Mutations in a nanobody directed at a plasmid stabilization system protein

The site on this plasmid stabilization system protein from Planctomycetota poses a problem of mixed chemistry. Its largely helical surface sets acidic, basic and amide side chains beside aromatic and aliphatic ones, so a binder must cover nonpolar groups while compensating polar ones for the water they lose. All structures and binding effects described here come from computation, not from measurement.

The target sequence is MKHVVKILPRAEADIERNAQWWADHHSIDQAVKWFYGVRSQVLSLDEFPESHSLSYENDKFPYEIREKLVGLGSRPSYRAVFTIRDGTVFVVALLAAEQDRLRPDDVHL

The starting nanobody, a VHH of 122 residues, is QVQLVESGGGMVQPGGSLRLSCAASGFTYEDLLSSWVRRAPGKGPEWVSTIFWVTGPTYYADSVKGRFTISRDNAKNTLYLQMNSLKPEDTALYYCARLTYDQDTNKETIHWGQGTQVTVSS

Co-folded model of the target and the binder:
């Protein structure tokens, strides 16, 4: 059974901010391709969302939080952070895979 | 059944201004990203401008930078292109393209309008 995927406002802004980085440092064509591609990867969480690893921050949260590595090319460099409730996947942030940290106060379900 | 309708085109003298609009017919999905593309007589499509809807960053082709401004009105769900200091080489059929997201089907779709003609001549 497929899950509903909801990209929350913080995650939407994270995706756009990173697309803006691509536009500013490379080209609008690359930014648009990245934007489409990453959103497609995030929306694929509608199937088997529980198969993805617990996030780096999971022990800081009072509920399970998971992550999926995303990004175009051979090495995904972002992580889509999400939680699952009542058949819905809530994508709460898109972070750099190695440097950013999410805190519970940053998440508004 | 969603259709995009461009308007605001017409004939104008060099140095003049026009404002193009792109409105959805019927009701709509969440907009993500939108662009203006133009096709001059006998030429292929040329990207003009793009806006990301959530946070609002804008981008322009070098040929229009400083003269054209893309914007949106979230309340009216309408995309605009303000064109100032128009030149004969801006003569083209202008199309809007809007990427939307349908939460009911979990699908992203690119919608295109039929275009609005802009003619810049003395």
């Amino acid at each position: 059974m497929k899950h509903v995927v909801k990209i929350l406002p913080r995650a939407e802004a994270d995706i756009e901010r990173n697309a803006q980085w691509w536009a500013d440092h490379h080209s609008i064509d690359q930014a648009v391709k990245w934007f489409y591609g990453v959103r497609s990867q995030v929306l694929s969480l509608d199937e088997f969302p529980e198969s993805h690893s617990l996030s780096y921050e999971n022990d800081k949260f009072p509920y399970e939080i998971r992550e999926k590595l995303v990004g175009l090319g051979s090495r995904p460099s972002y992580r889509a952070v999400f939680t699952i409730r009542d058949g819905t996947v809530f994508v709460v942030a898109l972070l750099a895979a190695e440097q950013d940290r999410l805190r519970p106060d940053d998440v508004h379900l | 059944q969603v259709q995009l309708v461009e308007s605001g085109g017409g004939m104008v003298q060099p140095g003049g201004s026009l404002r193009l609009s792109c409105a959805a017919s019927g009701f709509t999905y969440e907009d993500l990203l939108s662009s203006w593309v133009r096709r001059a007589p006998g030429k292929g499509p040329e990207w003009v401008s793009t806006i990301f809807w959530v946070t609002g960053p804008t981008y322009y082709a070098d040929s229009v930078k400083g003269r054209f401004t893309i914007s949106r009105d979230n309340a009216k769900n309408t995309l605009y292109l303000q064109m100032n200091s128009l030149k004969p080489e801006d003569t083209a059929l202008y199309y809007c393209a809007r990427l939307t997201y349908d939460q009911d089907t979990n699908k992203e779709t690119i919608h295109w309008g039929q275009g609005t003609q802009v003619t810049v001549s003395s």

Numbering runs sequentially along each chain and follows no antibody scheme, and all mutations are in the binder. At the start, binder Leu32 and Leu33 in CDR1 rest on target Phe35, and framework residues Trp47 and Thr50 meet target Ile28. CDR2 lies along the target helix from Glu12 to Asp24, while CDR3 reaches target Val5, Phe35, Tyr36, Arg39 and Leu43.

The first mutant, F52L, replaces a CDR2 phenylalanine that lies against target Glu16, Ala19 and Phe35. F52L is predicted to weaken binding greatly relative to the starting design. No reliable bound arrangement emerges, which suggests that leucine, although hydrophobic, cannot stand in for the broad, flat ring.

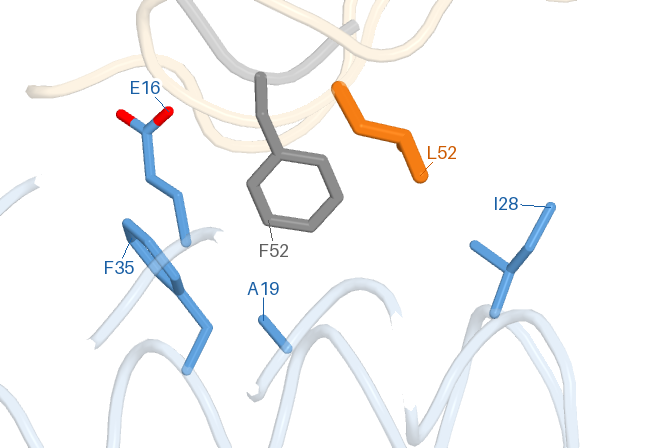
F52L is shown with target Glu16, Ala19, Ile28 and Phe35, with the old side chain gray, the new one orange and target residues blue. Throughout, dashed lines are the polar contacts of just the one model drawn; a bond that most other predictions lack is treated as absent in the text.

F52V puts a small, branched side chain in place of the same ring. The variant probably binds far less strongly, according to the model. It cannot be placed on the target with confidence either, and valine is presumably too short to span the space that phenylalanine fills.

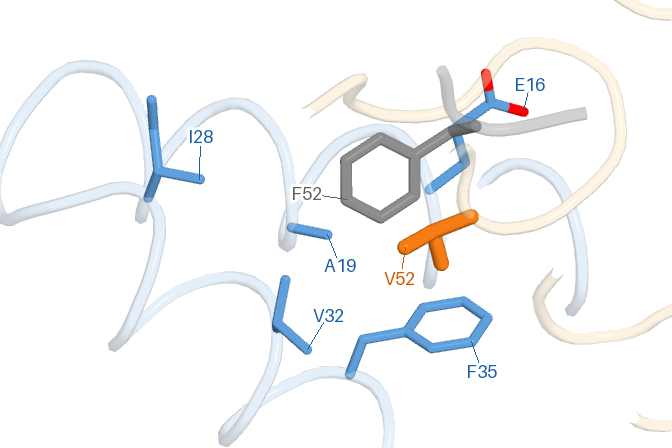
F52V is shown with target Glu16, Ala19, Ile28, Val32 and Phe35.

L99G removes a CDR3 side chain that contacts target Phe35 and Tyr36. Against the starting design, the variant is predicted to bind tighter, and it becomes the best design so far. Gly99 only grazes target Tyr36, but binder Leu33 now settles against that ring. Binder Phe52 trades target Phe35 for Gln20, to which binder Thr55 gains a hydrogen bond. The leucine may have been crowding its neighbours out of a better fit.

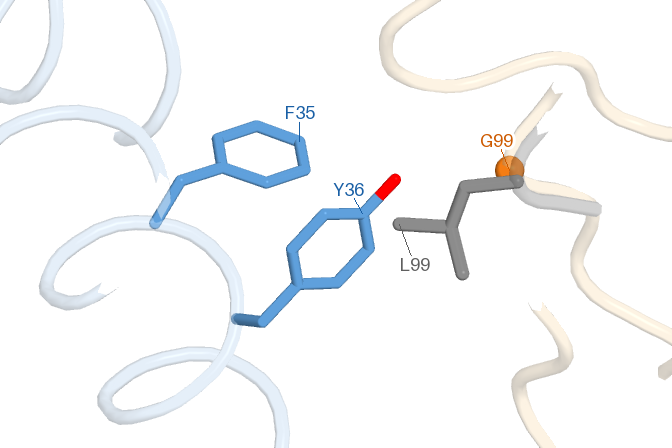
L99G is shown with target Phe35 and Tyr36.

N106K/E108V alters CDR3 in the L99G design. Binder Asn106 lightly touches target Val5, Leu43 and Asp46, while Glu108 lies against target Arg39 and Leu43 and forms a salt bridge with the arginine. The pair is predicted to weaken binding. Lys106 forms salt bridges with target Asp46 and Glu47 but approaches the like charge of target Lys2, and Val108 rests on target Tyr36. Despite other gains in CDR3, binder Leu32 leaves target Phe35 and Arg39, and binder Tyr101 loses its hydrogen bond to the target Val5 backbone. Losing the original salt bridge may matter, although the two mutations cannot be judged separately.

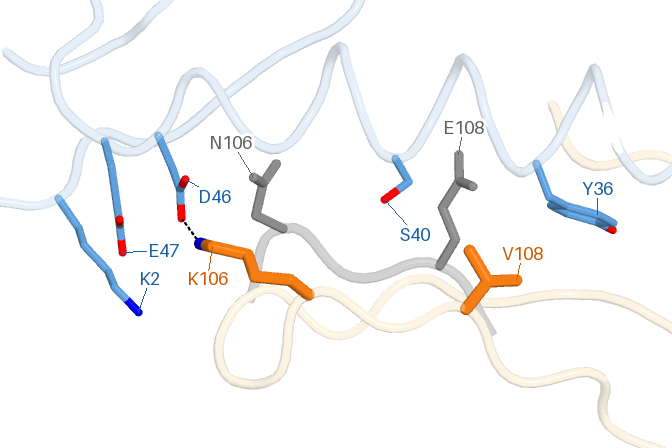
N106K/E108V is shown with target Lys2, Tyr36, Ser40, Asp46 and Glu47, with the old binder laid onto the new pose.

P57A replaces a CDR2 proline that touches target Gln20. The variant probably binds more strongly, by this calculation, and P57A/L99G becomes the best design so far. Ala57 keeps the contact, and binder Tyr59 now also lies against target Gln20. Proline restricts the backbone, so its removal may let the loop sit more comfortably on the helix.

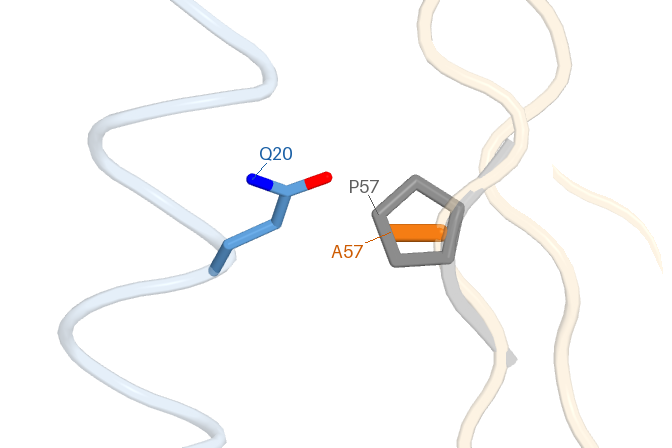
P57A is shown with target Gln20.

Y59F/E108A removes a hydroxyl from CDR2 and a carboxylate from CDR3. Binder Tyr59 contacts target Gln20, Ala23, Asp24 and Ile28, with hydrogen bonds to Asp24 and the Gln20 backbone, while binder Glu108 pairs with target Arg39. Compared with the best design so far, the variant is predicted to bind far more weakly. The binder shifts, leaving Phe59 on target Gln20 and Ala108 on target Tyr36, and both framework contacts with target Ile28 disappear. The lost polar interactions may have helped orient the binder, but neither mutation can be blamed alone.

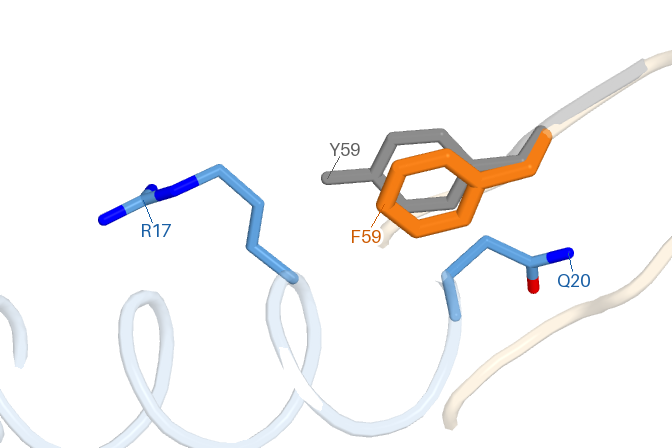
Y59F is shown with target Arg17 and Gln20, with the old binder laid onto the new pose.

F52R brings a positive charge to the position whose ring now contacts target Glu16, Ala19 and Gln20. The mutation is predicted to weaken binding greatly. The model finds no convincing complex. Arginine could in principle pair with the glutamate, but its flexible, charged side chain is probably a poor cover for the nonpolar surface around target Ala19.

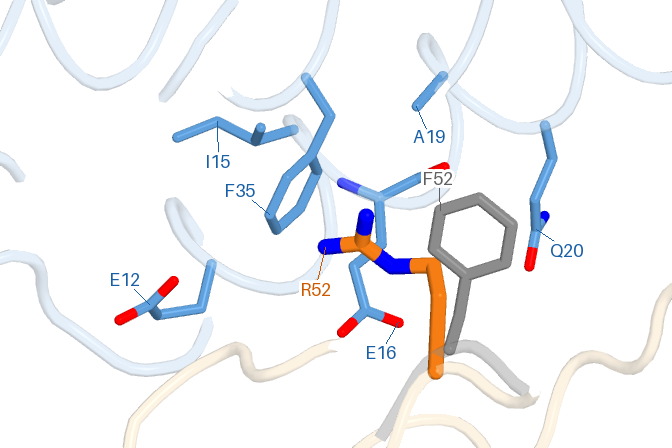
F52R, laid onto the earlier design's pose, is shown with target Glu12, Ile15, Glu16, Ala19, Gln20 and Phe35.

V54G strips the side chain from a CDR2 valine that rests on target Glu12, Ala13 and Glu16 and bonds to the last through its backbone. The variant is expected to bind less strongly. Gly54 keeps that hydrogen bond but none of the packing, and binder Trp53 loses its own backbone bond to target Glu16. Valine may both cover the helix and steady the loop.

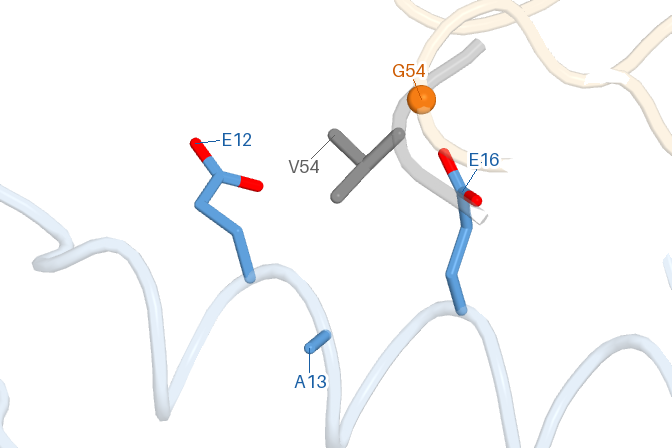
V54G is shown with target Glu12, Ala13 and Glu16.

Q103M changes a CDR3 glutamine that only brushes target Lys6. The variant and the best design so far are predicted to bind about equally, and the mutation is not kept. Met103 makes fuller contact with the lysine, but packing against a flexible side chain at the edge of the site seems to be worth little.

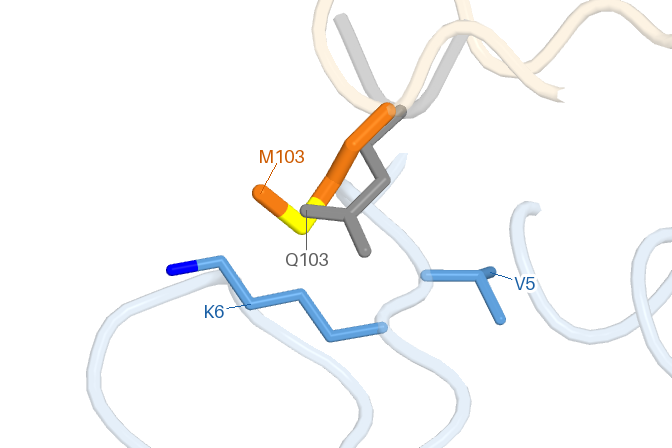
Q103M is shown with target Val5 and Lys6.

W53H shrinks a CDR2 aromatic residue whose backbone forms a hydrogen bond with target Glu16. The mutation leaves predicted binding essentially unchanged, and tryptophan stays. His53 makes the same bond, which plausibly explains the tolerance, since the interaction uses the main chain.

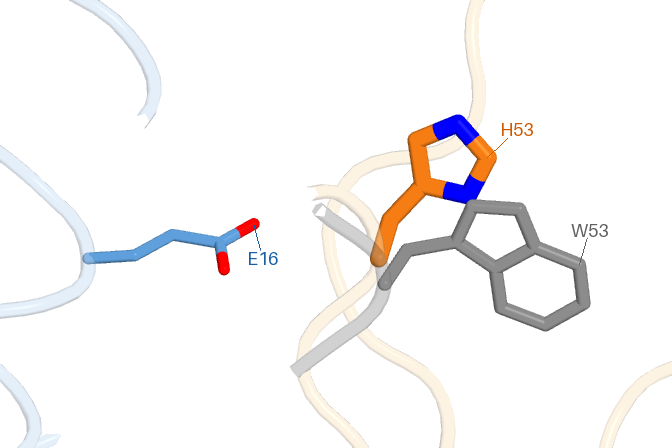
W53H is shown with target Glu16.

F52L is next made in the P57A/L99G design, where the ring meets target Glu16, Ala19 and Gln20. The variant is expected to bind far less strongly. Leu52 reaches only target Gln20, and binder Tyr59 loses its packing against target Asp24. Leucine appears to cover too little of the helix.

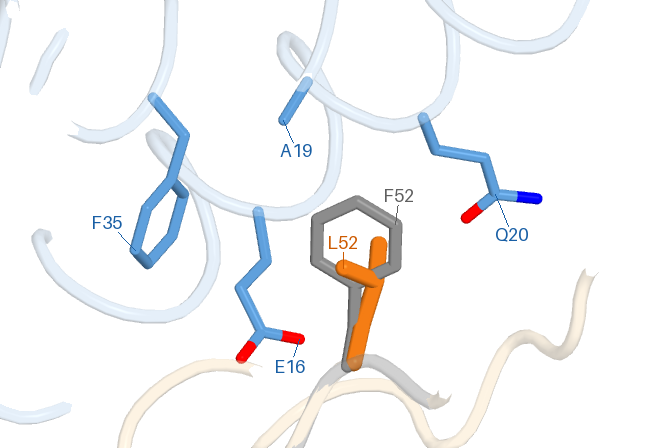
F52L is shown with target Glu16, Ala19, Gln20 and Phe35.

G99L returns leucine to the CDR3 position where glycine scarcely meets target Tyr36. Set against the best design so far, the variant is predicted to bind more weakly. Leu99 regains target Phe35 and Tyr36, and binder Phe52 returns to target Phe35, but binder Leu33 loses target Tyr36. The reversal supports the idea that bulk here makes its own contacts at the expense of a better overall fit.

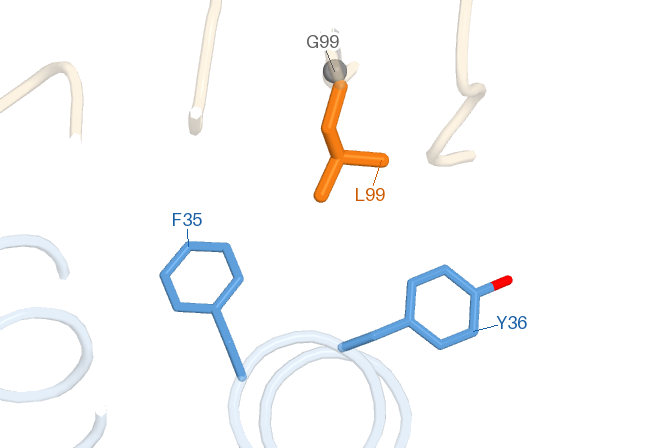
G99L is shown with target Phe35 and Tyr36.

Y59N substitutes a small amide for the tyrosine that spans target Gln20, Ala23, Asp24 and Ile28. The mutation leaves computed binding about the same and is not carried forward. Asn59 forms a hydrogen bond with target Gln20 and still touches target Ala23 and Ile28. Binder Thr55 and Ala57 lose interactions with target Gln20, while binder Trp47 gains target Val32, among other changes. These may balance out, and the aromatic ring appears dispensable.

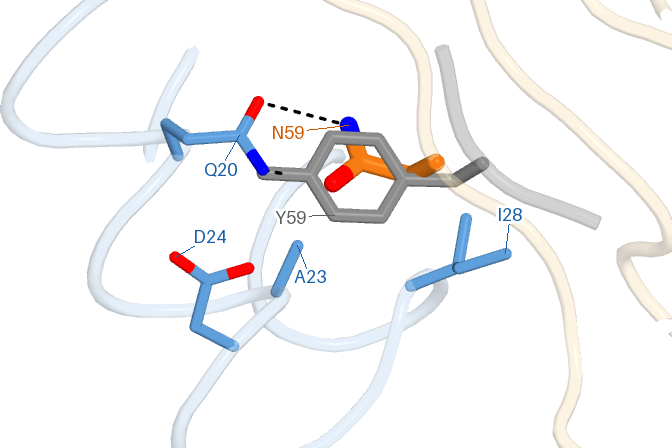
Y59N is shown with target Gln20, Ala23, Asp24 and Ile28.

F52Q offers target Glu16, Ala19 and Gln20 a neutral amide in place of the binder's ring. In the model, the variant probably binds far less strongly. No dependable placement results, so new contacts cannot be assigned, but a capacity for hydrogen bonding seems no substitute for the aromatic surface.

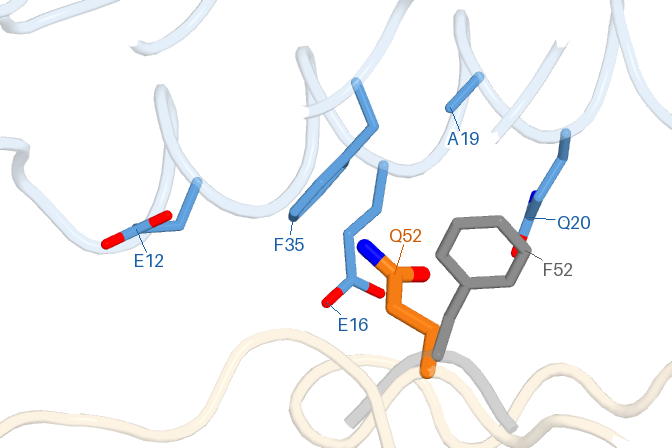
F52Q, laid onto the earlier design's pose, is shown with target Glu12, Glu16, Ala19, Gln20 and Phe35.

V54R places a long, basic side chain where valine touches target Glu12, Ala13 and Glu16. Relative to the best design so far, the variant has weaker predicted binding. Arg54 keeps the backbone hydrogen bond and lies along both glutamates, but forms no salt bridge. As with glycine, contact with target Ala13 is lost, along with the bond from binder Trp53 to target Glu16. A compact fit seems to matter more here than opposite charge.

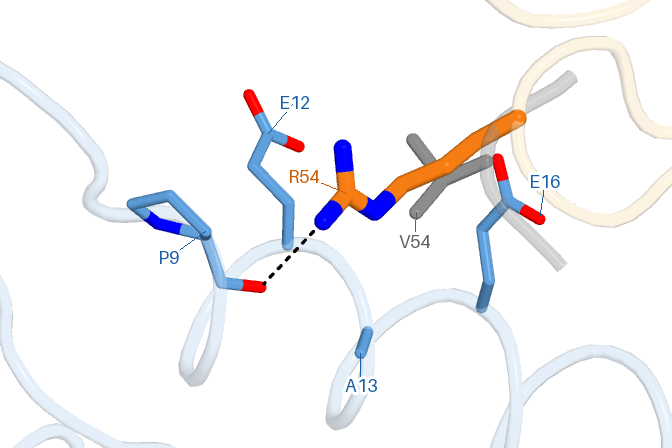
V54R is shown with target Pro9, Glu12, Ala13 and Glu16.

E30R reverses the charge of a CDR1 glutamate that sits near the similarly charged target Glu12. It is predicted to leave binding about the same and is not kept. Arg30 forms a salt bridge with target Glu12 and a hydrogen bond to the target Ile7 backbone. These apparently favourable contacts do not explain the lack of improvement, although exposed ion pairs often gain little over hydration.

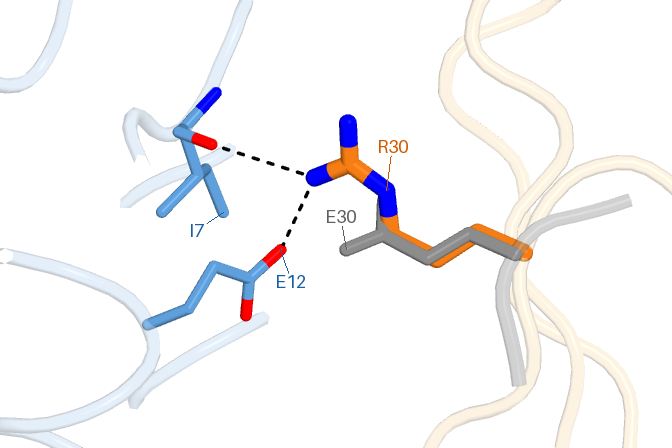
E30R is shown with target Ile7 and Glu12.

Y59D introduces an acid where tyrosine forms hydrogen bonds with target Asp24 and the target Gln20 backbone. The variant is expected to bind about as strongly, and tyrosine is retained. Asp59 touches target Ala23 and Ile28 but lies near the negative charge of target Asp24. Binder Thr50 and Thr55 each lose an interaction, perhaps offset by new contacts from binder Trp47 to target Asp29 and Val32.

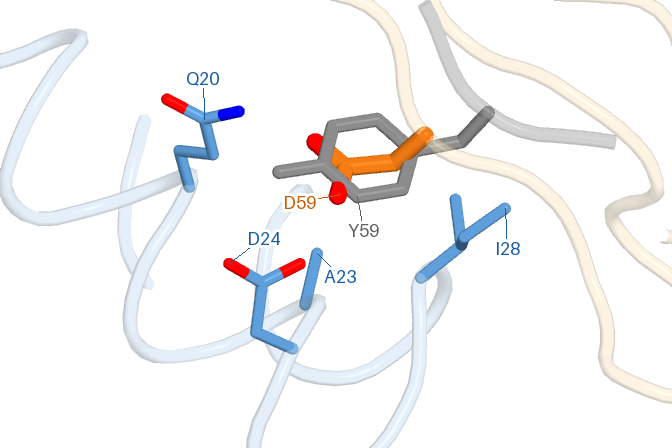
Y59D is shown with target Gln20, Ala23, Asp24 and Ile28.

F52I/I110N changes both the CDR2 ring on target Glu16, Ala19 and Gln20 and a CDR3 isoleucine that rests on target Tyr36. Beside the best design so far, the variant is predicted to bind far more weakly. Its position on the target is unresolved. The other Phe52 mutants suggest that losing the ring would be enough, so the effect of I110N remains unknown.

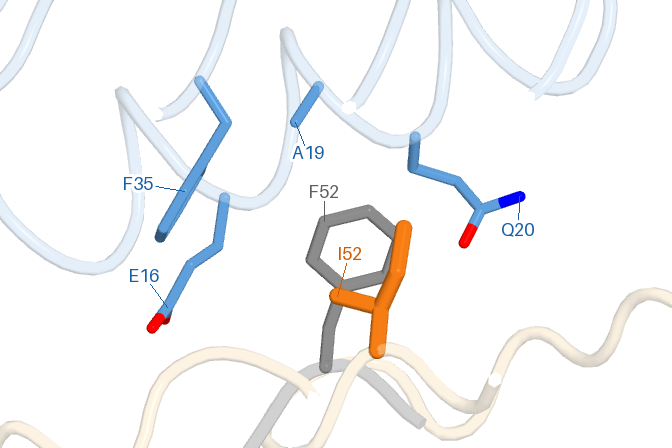
F52I is shown with target Glu16, Ala19, Gln20 and Phe35.

Q103K/E108D alters two CDR3 residues, the glutamine that brushes target Lys6 and the glutamate that touches target Leu43 and pairs with target Arg39. Together the mutations are predicted to strengthen binding, and both are kept. Lys103 has no persistent target contact, while Asp108 preserves the salt bridge and exchanges target Leu43 for Tyr36. Binder Asn106 now lies against target Leu43 and bonds to its backbone, although binder Tyr101 loses its bond to target Val5. The shorter acid may let CDR3 seat better, but neither mutation is tested alone.

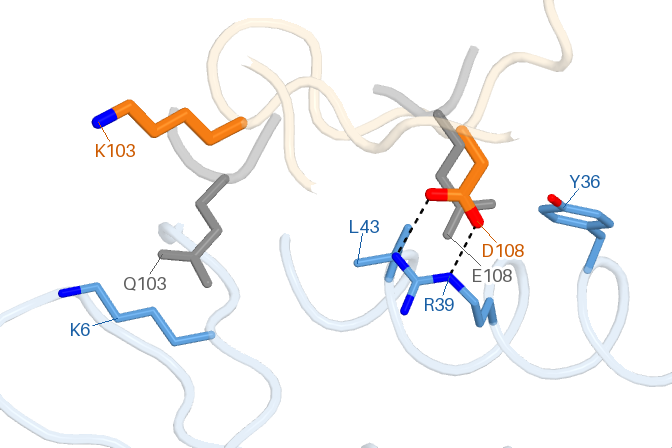
Q103K/E108D is shown with target Lys6, Tyr36, Arg39 and Leu43.

The best design overall is P57A/L99G/Q103K/E108D. It is predicted to bind far better than the starting nanobody, and its interface is modelled with confidence.

Its sequence is QVQLVESGGGMVQPGGSLRLSCAASGFTYEDLLSSWVRRAPGKGPEWVSTIFWVTGATYYADSVKGRFTISRDNAKNTLYLQMNSLKPEDTALYYCARGTYDKDTNKDTIHWGQGTQVTVSS

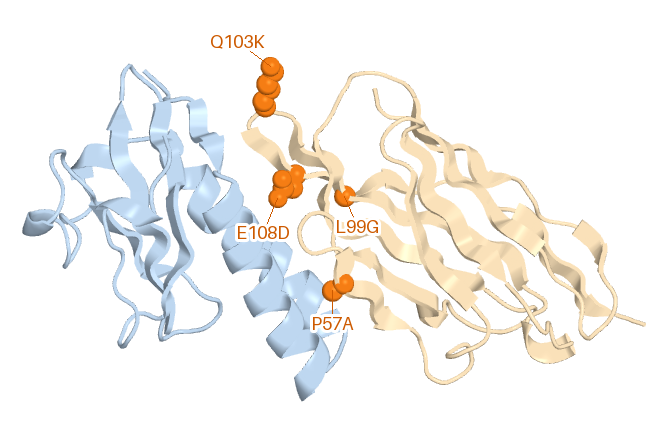
The final complex is shown with the target pale blue, the binder pale orange and the side chains that differ from the start as orange spheres.

The predictions favour a binder whose CDR2 fits closely along the target helix bearing Glu16, Ala19 and Gln20. The clearest preference is for phenylalanine at binder position 52, where the aliphatic, amide and basic replacements tried all fare far worse. Compact valine is preferred to glycine or arginine at position 54, within a stretch from Trp53 to Thr55 whose backbone forms hydrogen bonds with target Glu16. Alanine is favoured over proline at position 57. Position 53 accepts histidine, and position 59 accepts tyrosine, asparagine or aspartate, all of which keep contact with target Ala23.

Around target Phe35 and Tyr36, the predictions favour nonpolar cover from binder Leu32 and Leu33, with Ile110 also on the tyrosine and glycine at position 99 apparently leaving room. An acid at binder position 108, paired with target Arg39, also seems preferred, although that evidence comes entirely from double mutants. Added peripheral contacts from binder positions 30 and 103 bring no clear predicted gain. The changes to avoid are replacing binder Phe52 or Val54, restoring leucine at position 99 and, more tentatively, removing the negative charge at position 108.